# Mutating a helical minibinder against a Rha family regulator

An arginine stands out at the binding site of this Rha family transcriptional regulator from Enterobacteriaceae. It projects from a helix, offering a charged tip for salt bridges and a long stem for packing, on a surface otherwise rich in methionine, leucine and valine. The starting design is an 85-residue minibinder that meets this surface with two helices.

Target sequence: MMLSTEIRMTSSEIAELTGKKHKNVIADCRTVFEALNLQSADFSADYIDAQKEFILDRDLTMTLVMGYSIPLRHRVARRLRELESLRGAMGMRVFEEVAA

Starting design: SQMAINFLLVHMDEIRAGMNILRKKIKEMEKKEKDKKFKASKAFKNHLKALKIILDILQLIYDFLKKLLKKAIKIEKEKKAKENQ

Predicted complex (target, then binder):
């Protein structure tokens, strides 16, 4: 299988693509690491002028970039509700969902 | 820049491959549903609807990544133009 964790995106690239300030993307990465019980040191790399950035794997990158898109999150959430209605409720209430 | 473009291309290709598998299965089930000798159960019909919803979700994600890819390519072009000055 050619699936690989080798595809990655940097926090600086995420900032460019999403229109966010890099320092804010860094802060968001740290929030995600804490929520997922991950160590930020495992993702750190040097950046321009000795500044640091994060290099994120596929799942973490998607977590961040999808989290920055309200329209995408809403459309996906709607489709998931439709899927749930076909198979019955999962026994879960939707409270205030943290974007996953 | 080039890392982001590679990420998006590889991920989009994988999603497209998954969507093609789903499309093939959906087409097979729709053909079977039209066969008068086959009596589609409620479970069969719900499964078909579920596959279609999953395909729609993958399409939404694919289209989102395509927008990011277009932006990444534009940014890379602009960076190369500045380097040539």
């Amino acid at each position: 299988m050619m699936l690989s964790t080798e595809i990655r995106m940097t926090s600086s690239e995420i900032a460019e693509l999403t229109g966010k300030k890099h320092k804010n993307v860094i802060a968001d990465c740290r929030t995600v690491f804490e929520a997922l019980n991950l160590q930020s040191a495992d993702f750190s790399a040097d950046y321009i002028d000795a500044q640091k950035e994060f290099i994120l794997d596929r799942d973490l990158t998607m977590t961040l970039v999808m989290g920055y898109s309200i329209p995408l999150r809403h459309r996906v959430a709607r489709r998931l509700r439709e899927l749930e209605s076909l198979r019955g409720a999962m026994g879960m209430r939707v409270f205030e969902e943290v974007a996953a | 820049s080039q890392m982001a473009i590679n990420f998006l291309l590889v991920h989009m290709d994988e999603i497209r491959a998954g969507m093609n598998i789903l499309r093939k299965k959906i087409k097979e089930m729709e053909k079977k549903e039209k066969d008068k000798k086959f009596k589609a159960s409620k479970a069969f019909k719900n499964h078909l609807k579920a596959l279609k919803i999953i395909l729609d979700i993958l399409q939404l994600i694919y289209d989102f990544l395509k927008k990011l890819l277009k932006k990444a390519i534009k940014i890379e072009k602009e960076k190369k133009a500045k380097e040539n000055q």

Each mutation is made on the best design so far and compared with it. All structures and binding effects are computed, and only experiments could confirm them.

## 1. N46A

N46A shortens Asn46, a residue of the binder's second helix that only grazes the target's Leu86. The predicted effect is neutral, and the starting design is retained. Alanine lies loosely against the target's Leu86 and Met90, suggesting that the original amide contributes little.

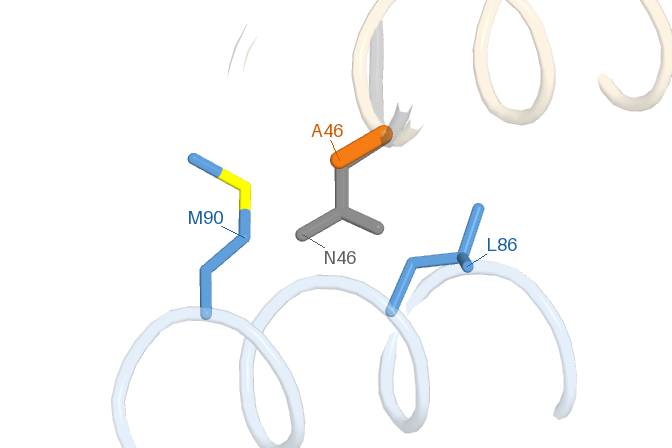
N46A beside the target's Leu86 and Met90, with the old side chain gray, the new one orange and target residues blue. Only one of the repeated predictions is pictured each time, with dashes for its possible hydrogen bonds; only those that persist from model to model count as bonds in the text.

## 2. F7L

Phe7, in the binder's first helix, packs against the target's Ile7, Arg8, Met9, Arg58 and Thr61. With F7L the design ranks lower and is set aside. Leucine reaches the same residues, but the binder's Ala4 loses its packing and backbone hydrogen bond with the target's Glu13. A branched side chain may fill this space less well than a flat ring.

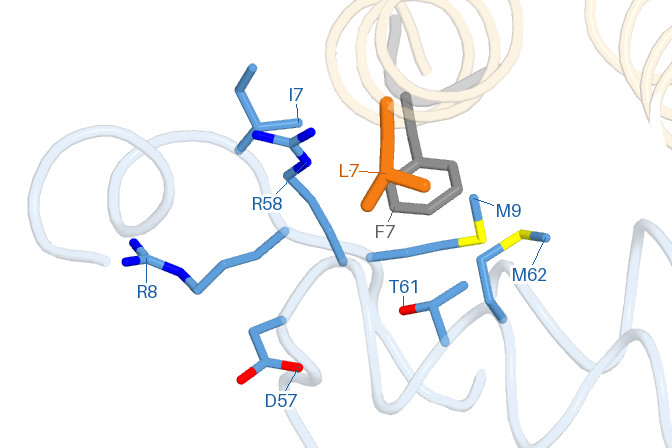
F7L among the target's Ile7, Arg8, Met9, Arg58 and Thr61.

## 3. A50Y

A50Y places a large ring in the binder's second helix, where Ala50 lightly brushes the target's Leu83 and Leu86. Predicted affinity is much lower, and the mutation is dropped. Tyrosine packs on the target's Leu83, while the binder's distant Ala4 and Leu8 both lose the target's Met9. The added bulk may shift the binder as a whole.

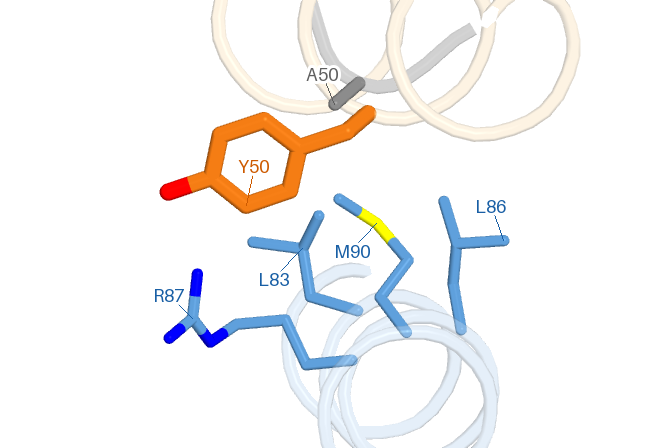
A50Y near the target's Leu83, Leu86, Arg87 and Met90.

## 4. F7T

F7T puts a small polar residue in place of the binder's Phe7, which bridges the target's Ile7–Met9 loop and its helical Arg58 and Thr61. The result is a poorer predicted binder, so phenylalanine stays. Threonine packs on the loop and hydrogen bonds to the backbone of the target's Glu6 and Arg8, but no longer packs on the helix. The new bonds apparently cannot replace the ring's broad coverage.

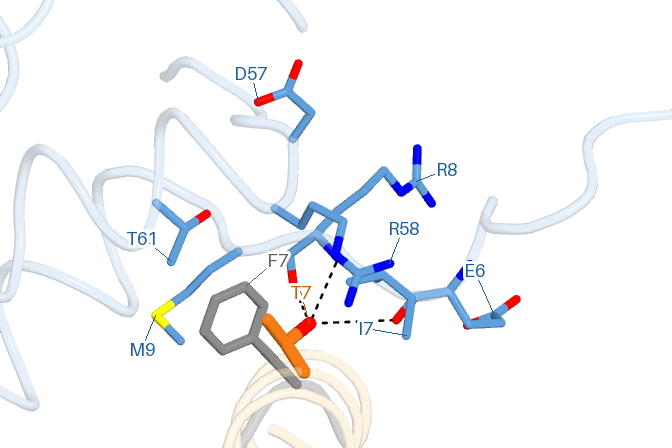
F7T with the target's Glu6, Ile7, Arg8, Met9, Arg58 and Thr61.

## 5. L8K

L8K introduces a charge in the binder's first helix, where Leu8 rests on the target's Met9. It is predicted to be harmful and is not kept. Lysine finds no lasting partner, and the binder's Met3 and Ala4 lose contacts, including the backbone hydrogen bond to the target's Glu13. A charge beside this nonpolar patch may unsettle the start of the helix.

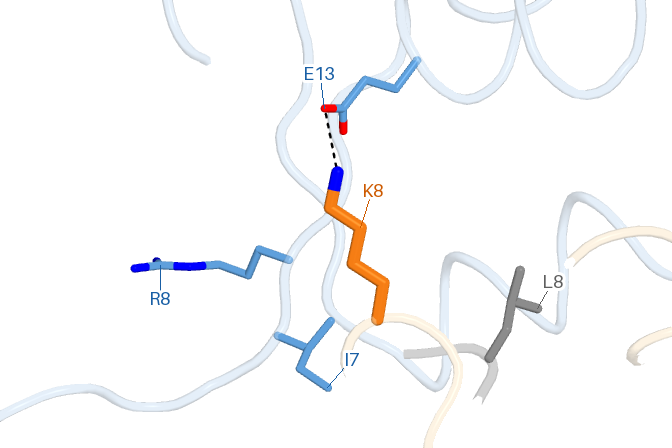
L8K near the target's Ile7, Arg8 and Glu13, with the old binder laid onto the new pose.

## 6. H11L

His11, in the binder's first helix, lies against the target's Arg58 and Met62. The H11L design ranks higher and becomes the best design so far. Leucine packs only on the target's Met62, which the binder's Phe7 now also touches, while the binder's Leu8 loses the target's Met9. A nonpolar side chain probably suits the methionine better than a polar imidazole does.

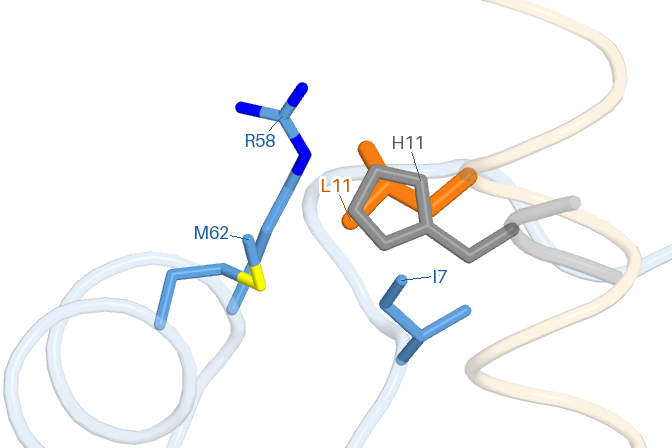
H11L beside the target's Ile7, Arg58 and Met62.

## 7. A4F

A4F enlarges the binder's Ala4, which packs on the target's Met9 and Glu13 and hydrogen bonds to the latter through its backbone. The predicted effect is strongly negative, leaving H11L alone in the lead. The new ring reaches the target's Ile7, Met9, Leu17, Thr61 and Met62, but the hydrogen bond disappears and the binder's Phe7 loses the target's Arg8 and Met9. The two rings seem to compete for space.

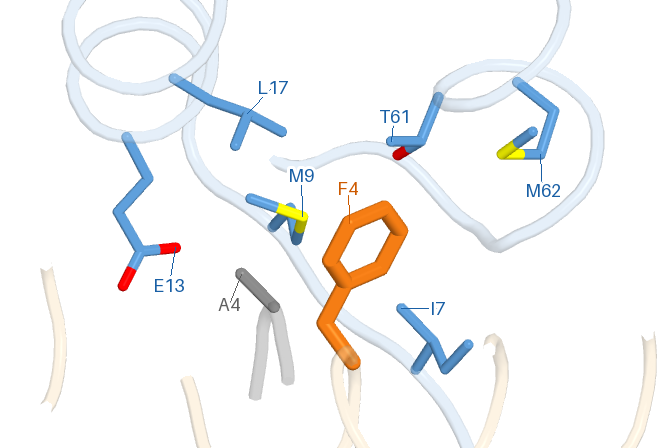
A4F among the target's Ile7, Met9, Glu13, Leu17, Thr61 and Met62.

## 8. I61H

Ile61, in the binder's second helix, makes only glancing contact with the target's Met62 and Leu72. I61H is predicted to be harmless but brings no gain, so it is left behind. Histidine packs on the target's Met66 and Val76, while the binder's Phe64 loses the target's Met66 and the binder's Leu68 loses the target's Val65. These changes may offset one another.

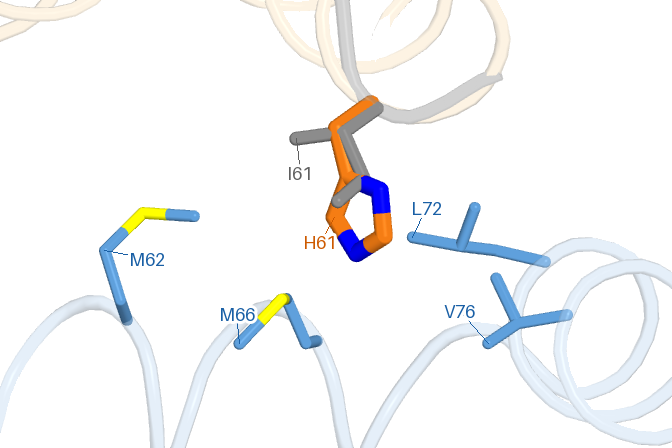
I61H with the target's Met62, Met66, Leu72 and Val76.

## 9. K79P

K79P replaces Lys79, which forms a salt bridge to the target's Glu16 from late in the binder's second helix. Predicted affinity is about the same, and lysine is retained. Proline has no stable contact with the target, so the bridge appears dispensable. Although proline usually disrupts helices, it may matter less this close to the chain's end.

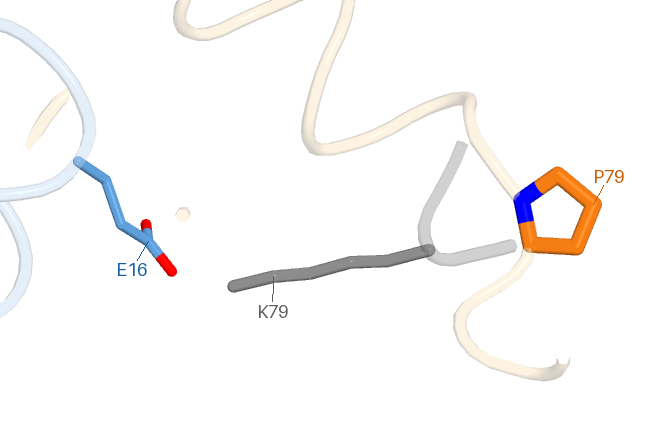
K79P opposite the target's Glu16.

## 10. A50V

In the best design so far, the binder's Ala50 packs on the target's Met90. A50V ranks about level with that design and is not adopted. Valine packs on the target's Leu83 instead, and the binder's Met3 picks up the target's Thr10. There seems to be room here for a modest side chain, though not for tyrosine.

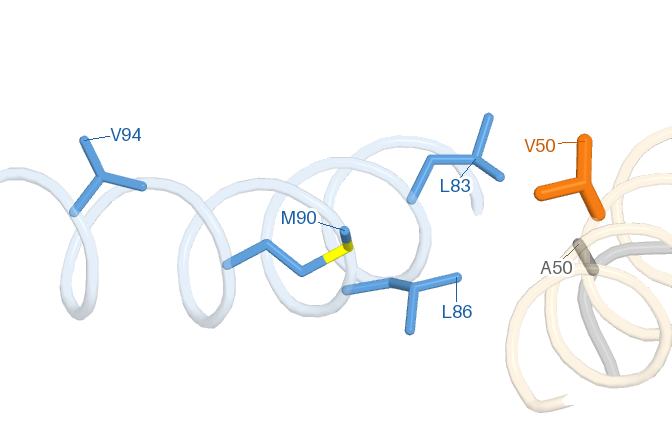
A50V near the target's Leu83, Leu86, Met90 and Val94.

## 11. K71M

Lys71, in the binder's second helix, packs on the target's Leu17 and hydrogen bonds to its backbone. K71M has no clear predicted effect and is not carried forward. Methionine keeps the packing without the hydrogen bond, and the binder's Leu8 regains the target's Met9. A long side chain may be enough here, whether charged or not.

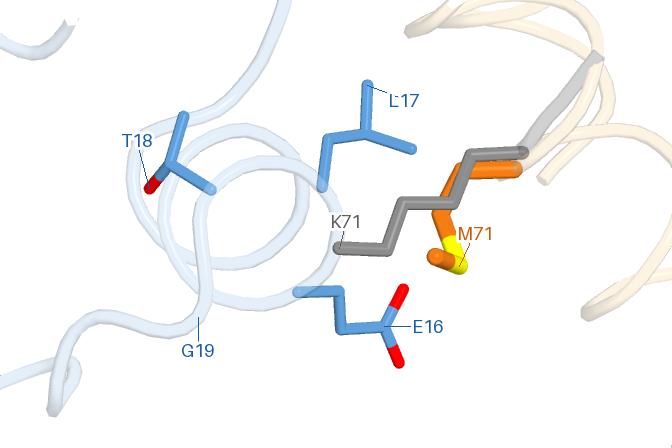
K71M beside the target's Glu16, Leu17, Thr18 and Gly19.

## 12. L65F

L65F enlarges Leu65, which packs on the target's Met62 from the binder's second helix. The result is a better predicted binder, and H11L/L65F becomes the best design so far. Phenylalanine spans the target's Met62 and Met66, and the favorable packing of aromatic rings on methionine plausibly explains the gain. Elsewhere in the binder, Leu8 regains the target's Met9, while Phe7 loses the target's Met62 and Leu68 loses the target's Val65.

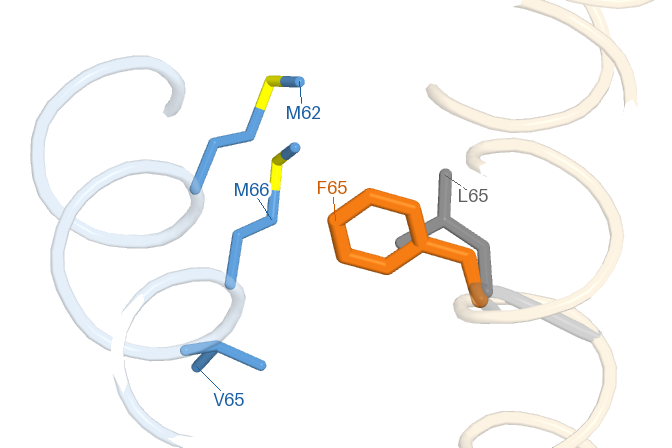
L65F against the target's Met62, Val65 and Met66.

## 13. H47K

H47K changes His47, a residue of the binder's second helix with no persistent target contact. The ranking is essentially unchanged, so histidine stays. Lysine only skims the target's Met90, and the position is probably too peripheral to matter much.

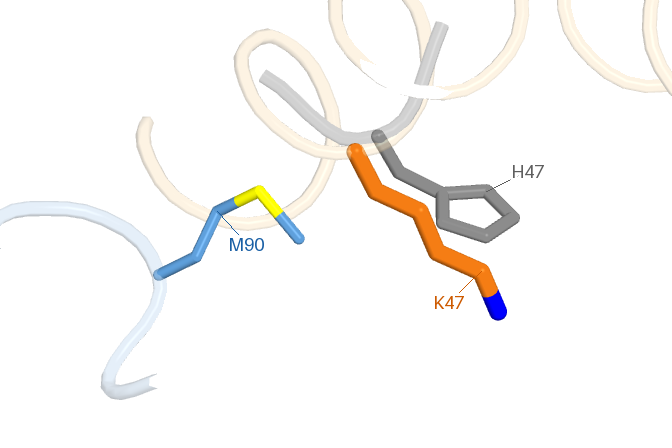
H47K near the target's Met90.

## 14. F7H

F7H substitutes a smaller, polar ring for the binder's Phe7, still packed on the target's Ile7, Arg8, Met9, Arg58 and Thr61. This design ranks far lower and is discarded. Histidine holds the loop and hydrogen bonds to the backbone of the target's Arg8, but gives up its Arg58 and Thr61. The binder's Ala4 also loses its hydrogen bond to the target's Glu13. Taken with leucine and threonine, this suggests a need for a ring that is both large and nonpolar.

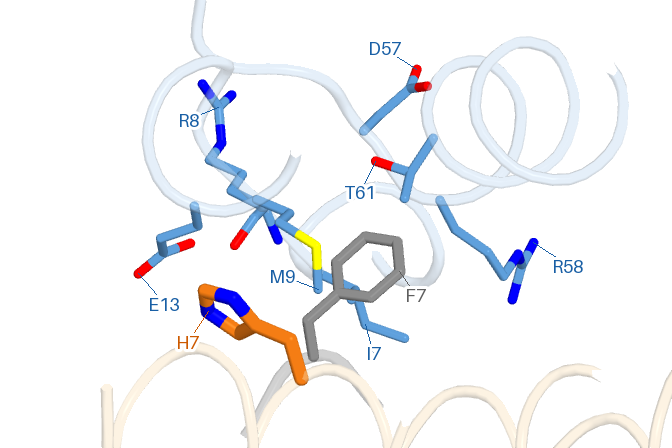
F7H among the target's Ile7, Arg8, Met9, Glu13, Arg58 and Thr61.

## 15. E14D

E14D shortens Glu14 in the binder's first helix, which forms a salt bridge with the target's Arg58 and a hydrogen bond to the backbone of its Ser4. The mutation is predicted to be neutral and is not taken up. Aspartate preserves the bridge and still hydrogen bonds to the serine, so either acid apparently has enough reach.

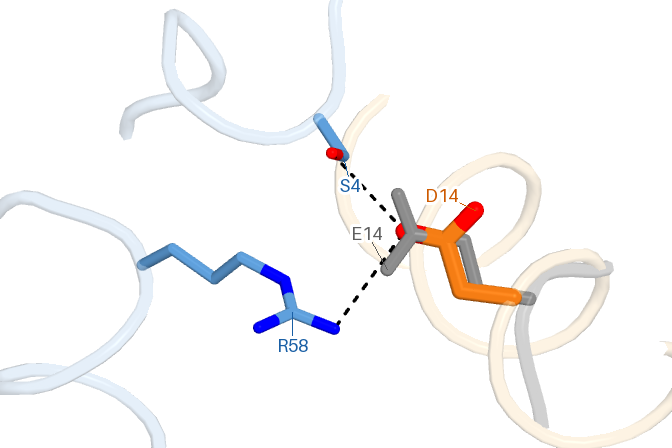
E14D with the target's Ser4 and Arg58.

## 16. K79L

K79L puts a nonpolar, helix-friendly residue in place of the binder's Lys79, the salt-bridge partner of the target's Glu16. Predicted affinity hardly moves, and the best design so far stands. Like proline, leucine makes no sustained target contact, again suggesting that the bridge adds little.

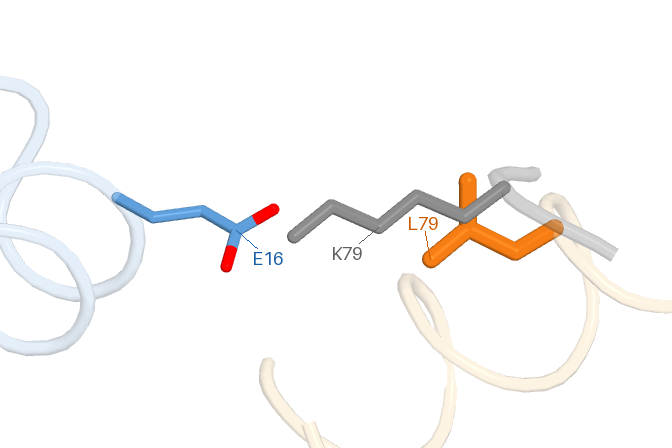
K79L opposite the target's Glu16.

## What the predictions favor

The best design overall is H11L/L65F, which ranks higher than the starting design and has a confidently predicted interface.

Final sequence: SQMAINFLLVLMDEIRAGMNILRKKIKEMEKKEKDKKFKASKAFKNHLKALKIILDILQLIYDFFKKLLKKAIKIEKEKKAKENQ

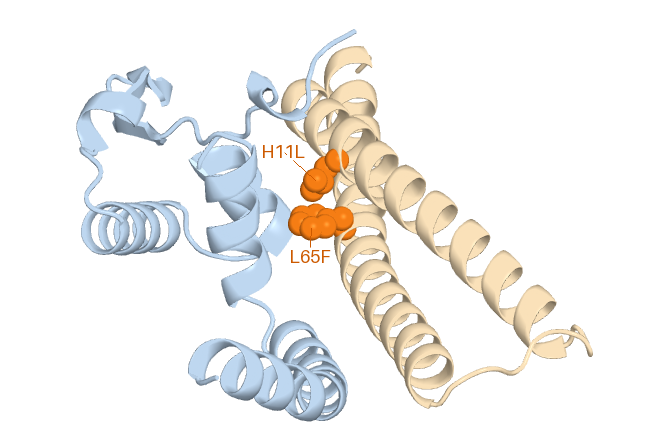
The final complex, with the target pale blue, the binder pale orange and the side chains that differ from the start as orange spheres.

The predictions favor nonpolar packing on the target's methionines, with leucine at binder position 11 against Met62 and phenylalanine at binder position 65 across Met62 and Met66. In the binder's first helix, they favor phenylalanine at position 7, a small residue at 4 and leucine over lysine at 8. Either acid at binder position 14 can pair with the target's Arg58.

The binder's Ile53, Ile57, Leu60 and Phe64 extend the packing along the target's helices, and its Asp56 pairs with the target's Arg79. These residues are never mutated, so their importance is inferred from contacts alone. Binder positions 46, 47, 61, 71 and 79 tolerate the substitutions tried, without predicted benefit.

The changes to avoid in the binder are bulky rings at positions 4 and 50, a positive charge at 8, and smaller or more polar residues at 7. Added contacts are not enough in themselves, and the predictions favor those that leave the first helix seated against the target's Ile7–Met9 loop and Glu13.